An arginine at the end of a β-strand, its long, charged side chain able to make both salt bridges and nonpolar contacts, was the most distinctive residue of this site on thymidylate kinase from Alphaproteobacteria.

Target sequence: MSGILITFEGGEGSGKTTQIQSLVKWLESEFSNTELVVTREPGGTEGAELIRDLLVRGASDRWQPITEALLMSASRHEHIKNVIEPALAQNKIVISDRFFDSTTIYQGIVGGVDAQAVATLTKLACGNVIPDLTFLMDMDAKVGLARAGNRDDDETRFEEKGLSFHQKVRDAFLKLAHMNENRFVIVDATKTTSEIADIIRNKVATLVAMKDAG

The binder was a nanobody, starting from: EVQLVESGGGVVQPGRSLRLSCAASGFTLYEYFMHWVRQAPGKGLEWIGNINDEGDTDYNPSLKSLVTISRDDSTNTLYLQMNSLRAEDTAIYYCAREANAYVVGGNPPEYLDYWGKGTLVTVSS

Computed backbone of the complex, before any changes:
């Protein structure tokens, strides 16, 4: 079986972490001879974690949009070269909480960075690495913010931008997913944890079967 | 340098409550998933729960009604609130950081890359 890259995308409070944990447990039981790597962006290496700190701390307007895209892409390139590419070359299943689609949405479509510039940065950061399957955890922005606001942490740069921003993010993700139906699965994140897990498991099982047949 | 320092342990009577602290340095606490784990005398490690980078918590089902994990981002400090303490809660309590990238498996779990030295809680009348 060749290496598989699965990514999870979606707004705040959409349940990505819970579903990743559920998927990992299921993969361990069903595909025990295949190694799994769990990771997330920005971050995943020592250098990428330093860049993550620059991105997530401070005021919501700390960075110019292009600076933010450059920092995200730099973190992503370190992550690709030191974690994702090696794991895929060893035929592992890699599960990433966010990937380049987050930059397309947050820095590009919503953040105003030119689409050609974002595409160039993505190509530089990722080369030919493209997710085999991307789950978009879709939830109404108001519901997602309410779930996120129940945490004990005070603020992050991205949560402080308000409902209008988060609604734009959701709409942009849905549009991107509809334009890329060959790899995106839109998941209604208001369903129960068990229902969502079943949807994800069925899609991943099909993907693994296709990779084994190829 | 990454460091985790637990405090707040000691001797406490059954039925009382206790709040443990974990001061983090060398990294920004809310950028990582953080865990509480305990080890009773002569026993293996028992996972208590975690708090993720979005502030969501998950708990060992057997402890869920008795514990609460929280954090204070301004002081870079993780907390474990324990209620209705019992003699079986006597243990060394550790905070631990989850790596942002890891290979699944291992014993102890490789996904916990930094651990504190622990703080002893003794529940005794």
């Amino acid at each position: 079986m060749s290496g598989i890259l699965i990514t999870f995308e979606g707004g705040e409070g959409s349940g990505k972490t819970t579903q990743i944990q559920s998927l990992v447990k299921w993969l361990e039981s069903e595909f025990s001879n295949t190694e799994l790597v769990v990771t997330r962006e920005p971050g995943g290496t020592e250098g990428a974690e330093l860049i993550r700190d620059l991105l997530v701390r401070g005021a919501s307007d700390r960075w110019q949009p292009i600076t933010e895209a450059l920092l995200m892409s730099a973190s992503r390139h370190e992550h690709i070269k030191n974690v994702i590419e090696p794991a895929l070359a060893q035929n592992k299943i890699v599960i990433s909480d966010r990937f380049f689609d987050s930059t397309t949405i947050y820095q590009g479509i919503v953040g105003g960075v030119d689409a050609q510039a974002v595409a160039t940065l993505t190509k530089l950061a990722c080369g030919n690495v493209i997710p085999d399957l991307t789950f978009l955890m879709d939830m109404d922005a108001k519901v997602g913010l309410a779930r996120a606001g129940n945490r004990d942490d005070d603020e992050t740069r991205f949560e402080e931008k308000g409902l209008s921003f988060h609604q734009k993010v959701r709409d942009a993700f849905l549009k991107l997913a509809h334009m890329n139906e060959n790899r995106f699965v839109i998941v209604d994140a208001t369903k129960t944890t068990s229902e969502i897990a079943d949807i994800i498991r069925n899609k991943v099982a099909t993907l693994v079967a296709m990779k084994d047949a190829g | 340098e990454v460091q985790l320092v637990e405090s707040g342990g000691g001797v406490v009577q059954p039925g009382r409550s206790l709040r443990l602290s974990c001061a983090a340095s060398g990294f920004t606490l809310y950028e990582y998933f953080m865990h509480w784990v305990r080890q009773a005398p002569g026993k293996g490690l028992e996972w208590i729960g975690n708090i993720n980078d979005e502030g969501d918590t998950d708990y060992n089902p057997s402890l869920k009604s008795l514990v609460t994990i929280s954090r204070d981002d301004s002081t870079n400090t993780l907390y474990l609130q324990m209620n209705s303490l019992r003699a079986e809660d006597t243990a060394i309590y550790y905070c631990a950081r989850e790596a942002n990238a890891y290979v699944v498996g291992g014993n102890p779990p490789e996904y916990l890359d930094y651990w504190g030295k622990g703080t002893l809680v003794t529940v005794s009348s």

All structures and outcomes here came from computation, and no affinity was measured. Numbering runs sequentially along each chain, without an antibody scheme. The starting design, the first parent sequence, had no reliable pose on the target.

## Variant 1

Y to F at position 102 and E to P at 110, both in CDR3, were predicted to be deleterious. Neither parent nor variant could be placed confidently, so contacts offered no explanation.

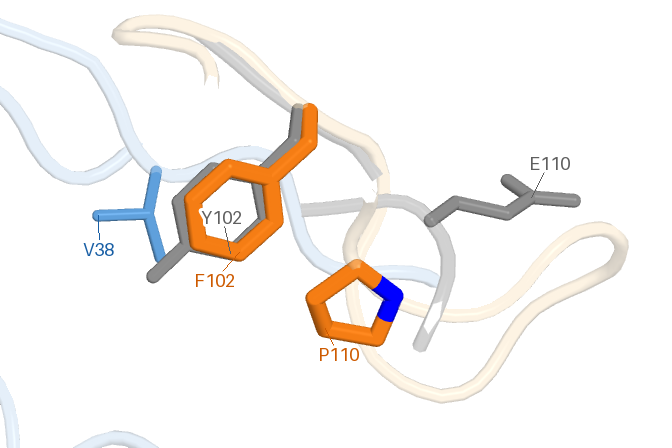
Substitutions at 102 and 110 with target V38, showing old side chains in gray, new ones in orange and target residues in blue. Throughout, dashed lines are the polar contacts of just the one model drawn; the text goes by what most predictions agree on, which may be fewer bonds.

## Variant 2

Pairing Y to F at position 102 with V to I at 103 was predicted to destabilize the complex. CDR3 became more hydrophobic, but its placement stayed uncertain.

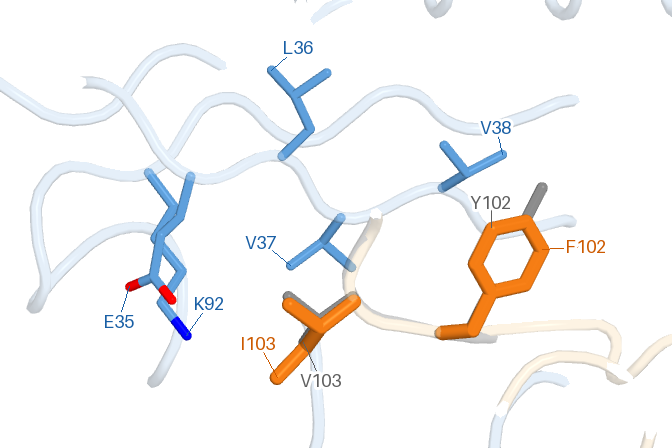
Substitutions at 102 and 103, with target E35 to V38 and K92.

## Variant 3

A to V at position 101 and V to I at 103 were predicted to be deleterious. Enlarging these nonpolar side chains yielded no interpretable interface.

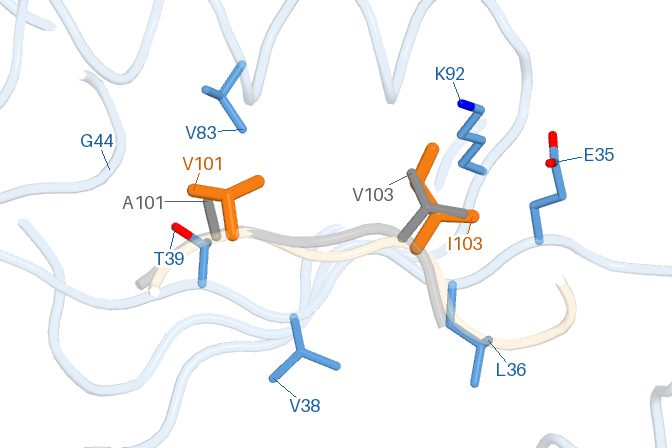
Substitutions at 101 and 103, with target residues including L36, T39 and V83.

## Variant 4

G to Q at position 55, D to H at 58, N to E at 100 and Y to M at 102 were together predicted to destabilize the complex. Again, no dependable pose showed why.

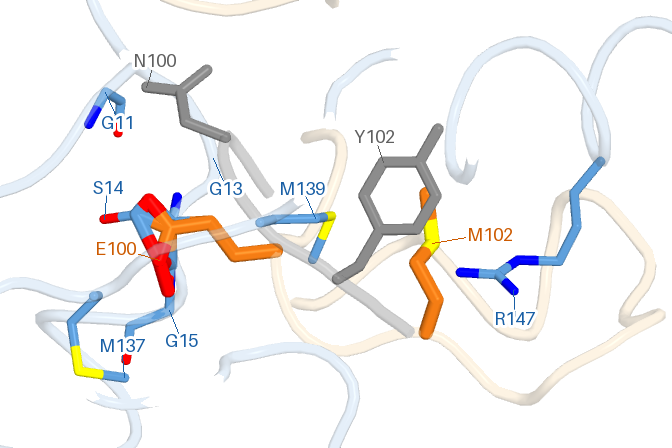
Substitutions at 100 and 102, the old binder overlaid on the new pose, with target residues including G13, M137 and R147.

## Variant 5

Combining Y to R at position 30, E to Q at 98, N to L at 100 and V to I at 103 was predicted to be deleterious. The pose remained unresolved, and the starting design remained the parent sequence.

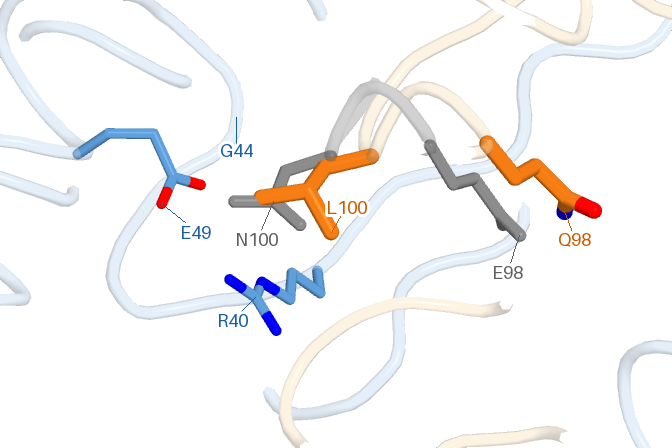
Substitutions at 98 and 100, with target R40, G44 and E49.

## Variant 6

N to F at position 100 was predicted to stabilize the complex greatly. A confident pose emerged, with binder F100 making a backbone-to-backbone hydrogen bond to target R40 and resting against R40, G43, E49 and R52. The ring probably suited the exposed glycine backbone and the nonpolar stems of the charged side chains better than a small amide did. This variant became the parent sequence.

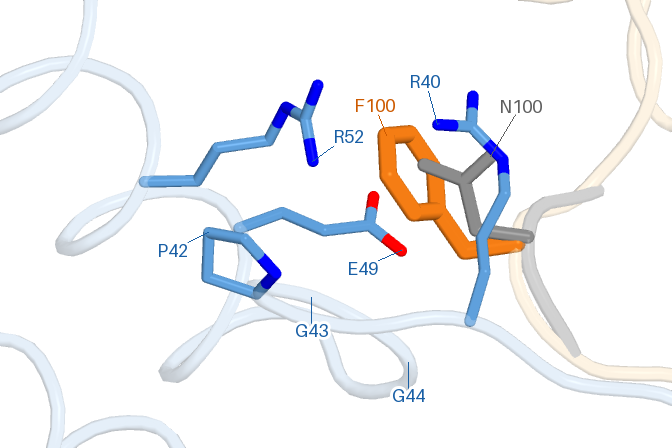
N to F at 100, with target R40, P42 to G44, E49 and R52.

## Variant 7

F to E at position 100 was predicted to be strongly deleterious. The defined pose disappeared. Glutamate presumably could not replace the ring's packing and may have been repelled by target E49. The parent sequence kept F100.

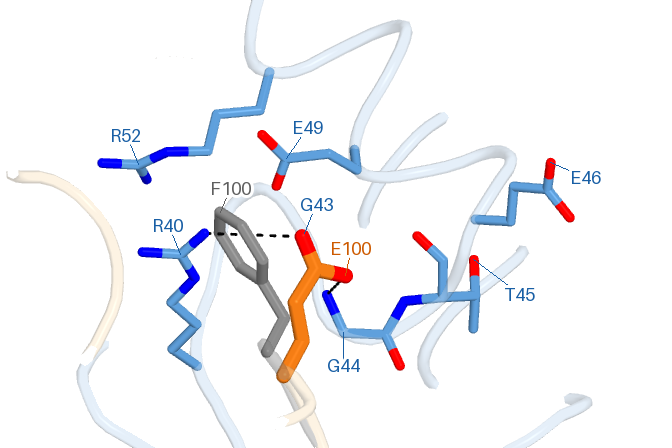
F to E at 100, with target residues including R40, E46, E49 and R52.

## Variant 8

Y to R at position 30 in CDR1 and N to Q at 52 in CDR2 were predicted to be beneficial. Binder N52 had only grazed target T17, whereas the longer glutamine packed against it. Binder Y30 had brushed target V56, while R30 found no consistent partner.

Elsewhere, binder F100 gained contact with target P42, binder E31 no longer sat near the like-charged target D53, and binder T28 lost its hydrogen bond to target R57. Closer packing and less repulsion may have outweighed that loss. Both substitutions were carried forward.

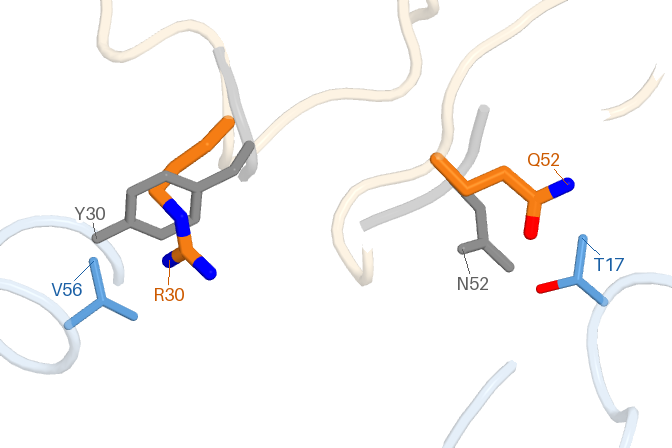
Substitutions at 30 and 52, with target T17 and V56.

## Variant 9

In CDR3, R to K at position 97, E to Q at 98, F to L at 100 and P to I at 109 were predicted to stabilize the complex. Binder K97 formed a salt bridge with target E49, where arginine had made no lasting contact. Binder L100 still packed against target E49 and R52 but lost phenylalanine's other contacts, including the backbone hydrogen bond. Positions 98 and 109 had no steady partners before or after.

Binder F33 also lost its packing against target R40, and binder D113 came near the like-charged target E49. The salt bridge plausibly offset these costs, although no variant isolated it. All four substitutions entered the parent sequence.

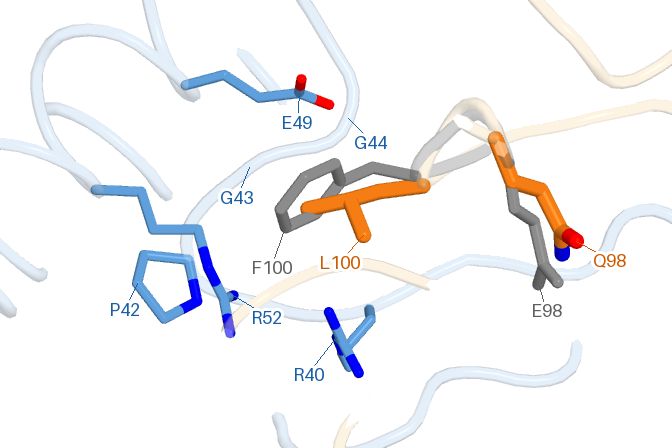
Substitutions at 98 and 100, with target R40, P42 to G44, E49 and R52.

## Variant 10

D to I at position 53 in CDR2 was predicted to destabilize the complex severely. The aspartate had formed a hydrogen bond with target T17 and a salt bridge with R40, against which it also packed. Isoleucine kept only the packing, suggesting that the carboxylate was what mattered. A new contact between binder L100 and target G43 did not compensate, and D53 was retained.

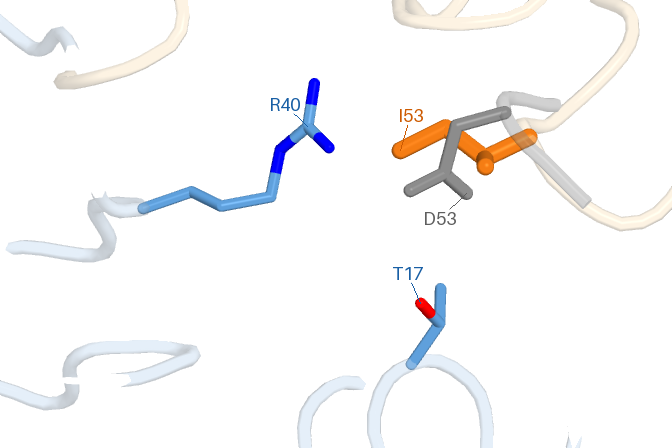
D to I at 53, with target T17 and R40.

## Variant 11

F to I at position 27, together with D to I at 53, was predicted to be deleterious. Binder I53 only skimmed target T17 and R40, while position 27 in CDR1 traded a marginal contact with target D53 for one with R57. Target E49 lost its salt bridge to binder K97, along with its unfavorable proximity to binder D113. The missing polar bonds probably dominated, and the parent sequence stood.

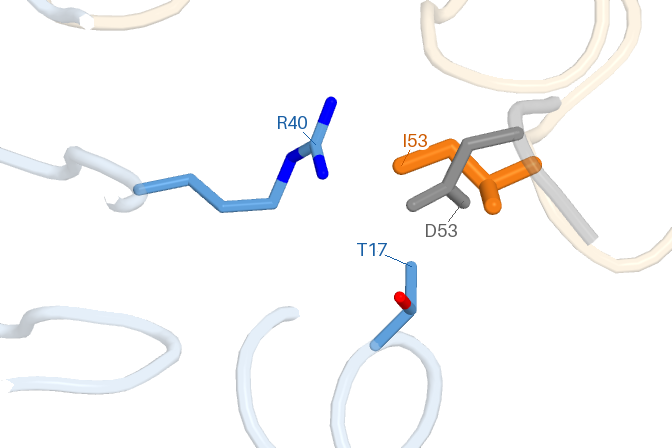
D to I at 53 in this variant, with target T17 and R40.

## Variant 12

D to R at position 56, Y to T at 102, V to I at 103 and Y to L at 114 were predicted to be highly deleterious. In the parent sequence, Y102 had packed against target V38 and hydrogen-bonded to its backbone, while the other three touched the target only lightly. The variant had no reliable pose, leaving the cause unassigned, and was discarded.

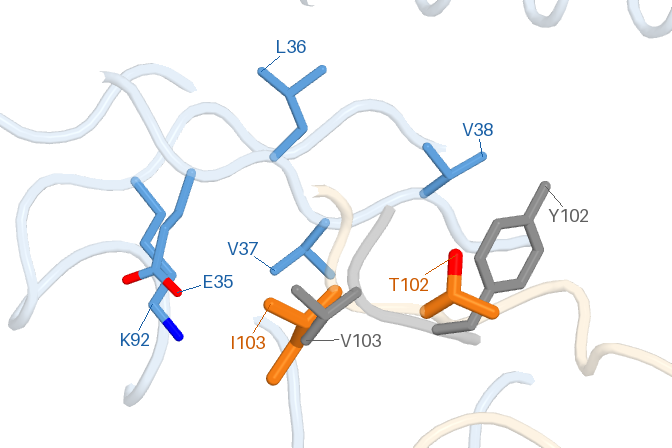
Substitutions at 102 and 103, with target E35 to V38 and K92.

## Variant 13

Q to N at position 52 and V to I at 103 were predicted to be neutral. Binder Q52 by now only brushed target T17 and Q21, and asparagine still grazed T17. Either residue at 103 lay loosely beside target E35, L36, V37 and K92. Such conservative changes at marginal contacts apparently mattered little, and neither was kept.

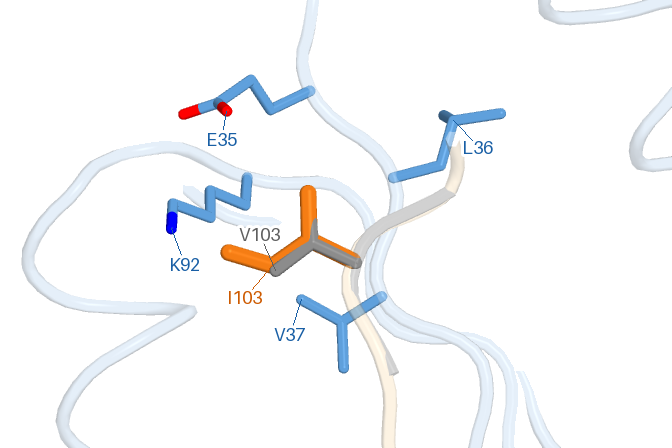
V to I at 103, with target E35, L36, V37 and K92.

## Variant 14

Y to I at position 102 and G to K at 105 were predicted to be beneficial. Binder I102 preserved tyrosine's packing and backbone hydrogen bond with target V38. Binder K105, like glycine, scarcely reached target E28, and binder A101 lost its packing against target T39.

These contacts did not explain the gain. Isoleucine's preference for extended backbones or lysine's attraction to E28 may have helped. Both substitutions were carried forward.

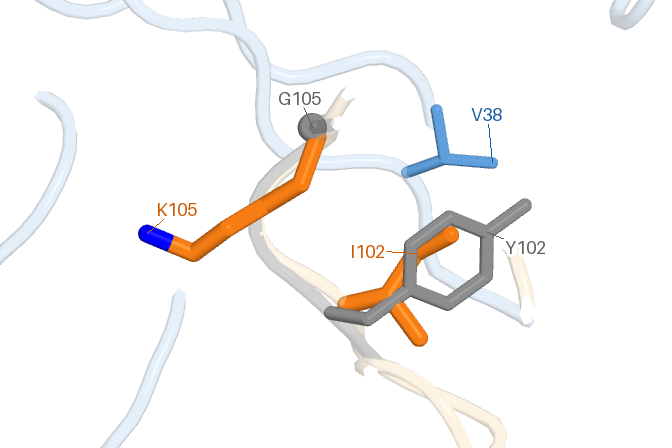
Substitutions at 102 and 105, with target V38.

## Variant 15

Y to W at position 32 and Q to K at 52 were predicted to destabilize the complex greatly. Binder Y32 had hydrogen-bonded to target E49, and Q52 had lightly touched target T17 and Q21, but the variant could not be placed confidently. The lost hydroxyl, the bulkier ring or the added charge could each have contributed. The parent sequence was unchanged.

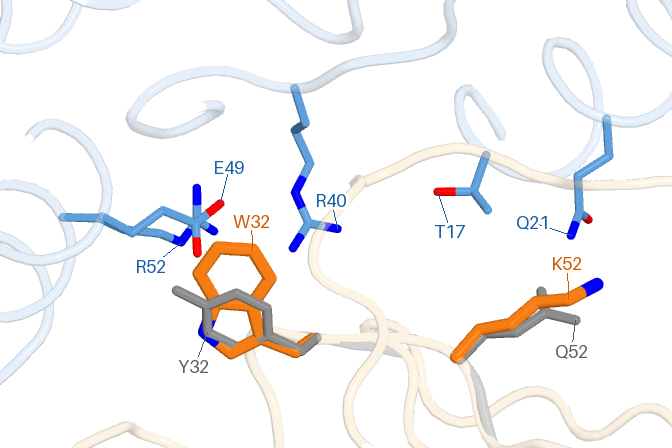
Substitutions at 32 and 52, overlaid on the parent's pose, with target T17, Q21, R40, E49 and R52.

## The resulting interface

Variant 14 was the best design, predicted to form a far more stable complex than the starting nanobody. It carried R30, Q52, K97, Q98, L100, I102, K105 and I109.

Final sequence: EVQLVESGGGVVQPGRSLRLSCAASGFTLREYFMHWVRQAPGKGLEWIGNIQDEGDTDYNPSLKSLVTISRDDSTNTLYLQMNSLRAEDTAIYYCAKQALAIVVKGNPIEYLDYWGKGTLVTVSS

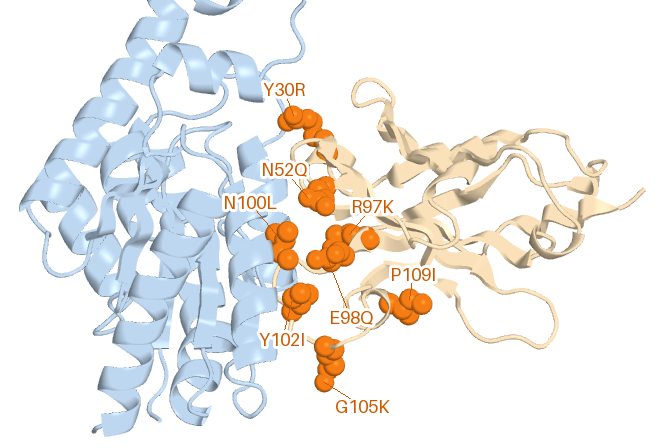
The final complex, with the target pale blue, the binder pale orange and side chains that differ from the start as orange spheres.

The predictions favored a hydrophobic side chain at binder position 100, against target E49 and R52. Phenylalanine there sufficed to establish a pose, whereas leucine served in variant 9 but not among the substitutions of variant 5. Further along CDR3, they favored nonpolar residues: A101 against target G44 and V83, and I102 and V104 making backbone hydrogen bonds with target V38 and L36, respectively.

Around this packing, the favored design supplied polar partners: an aspartate at 53 for target R40 and T17, a lysine at 97 and a tyrosine at 32 for target E49, and a glutamate at 31 for target R52. The clearest substitutions to avoid, each predicted to be very costly alone, were glutamate at 100 and isoleucine at 53.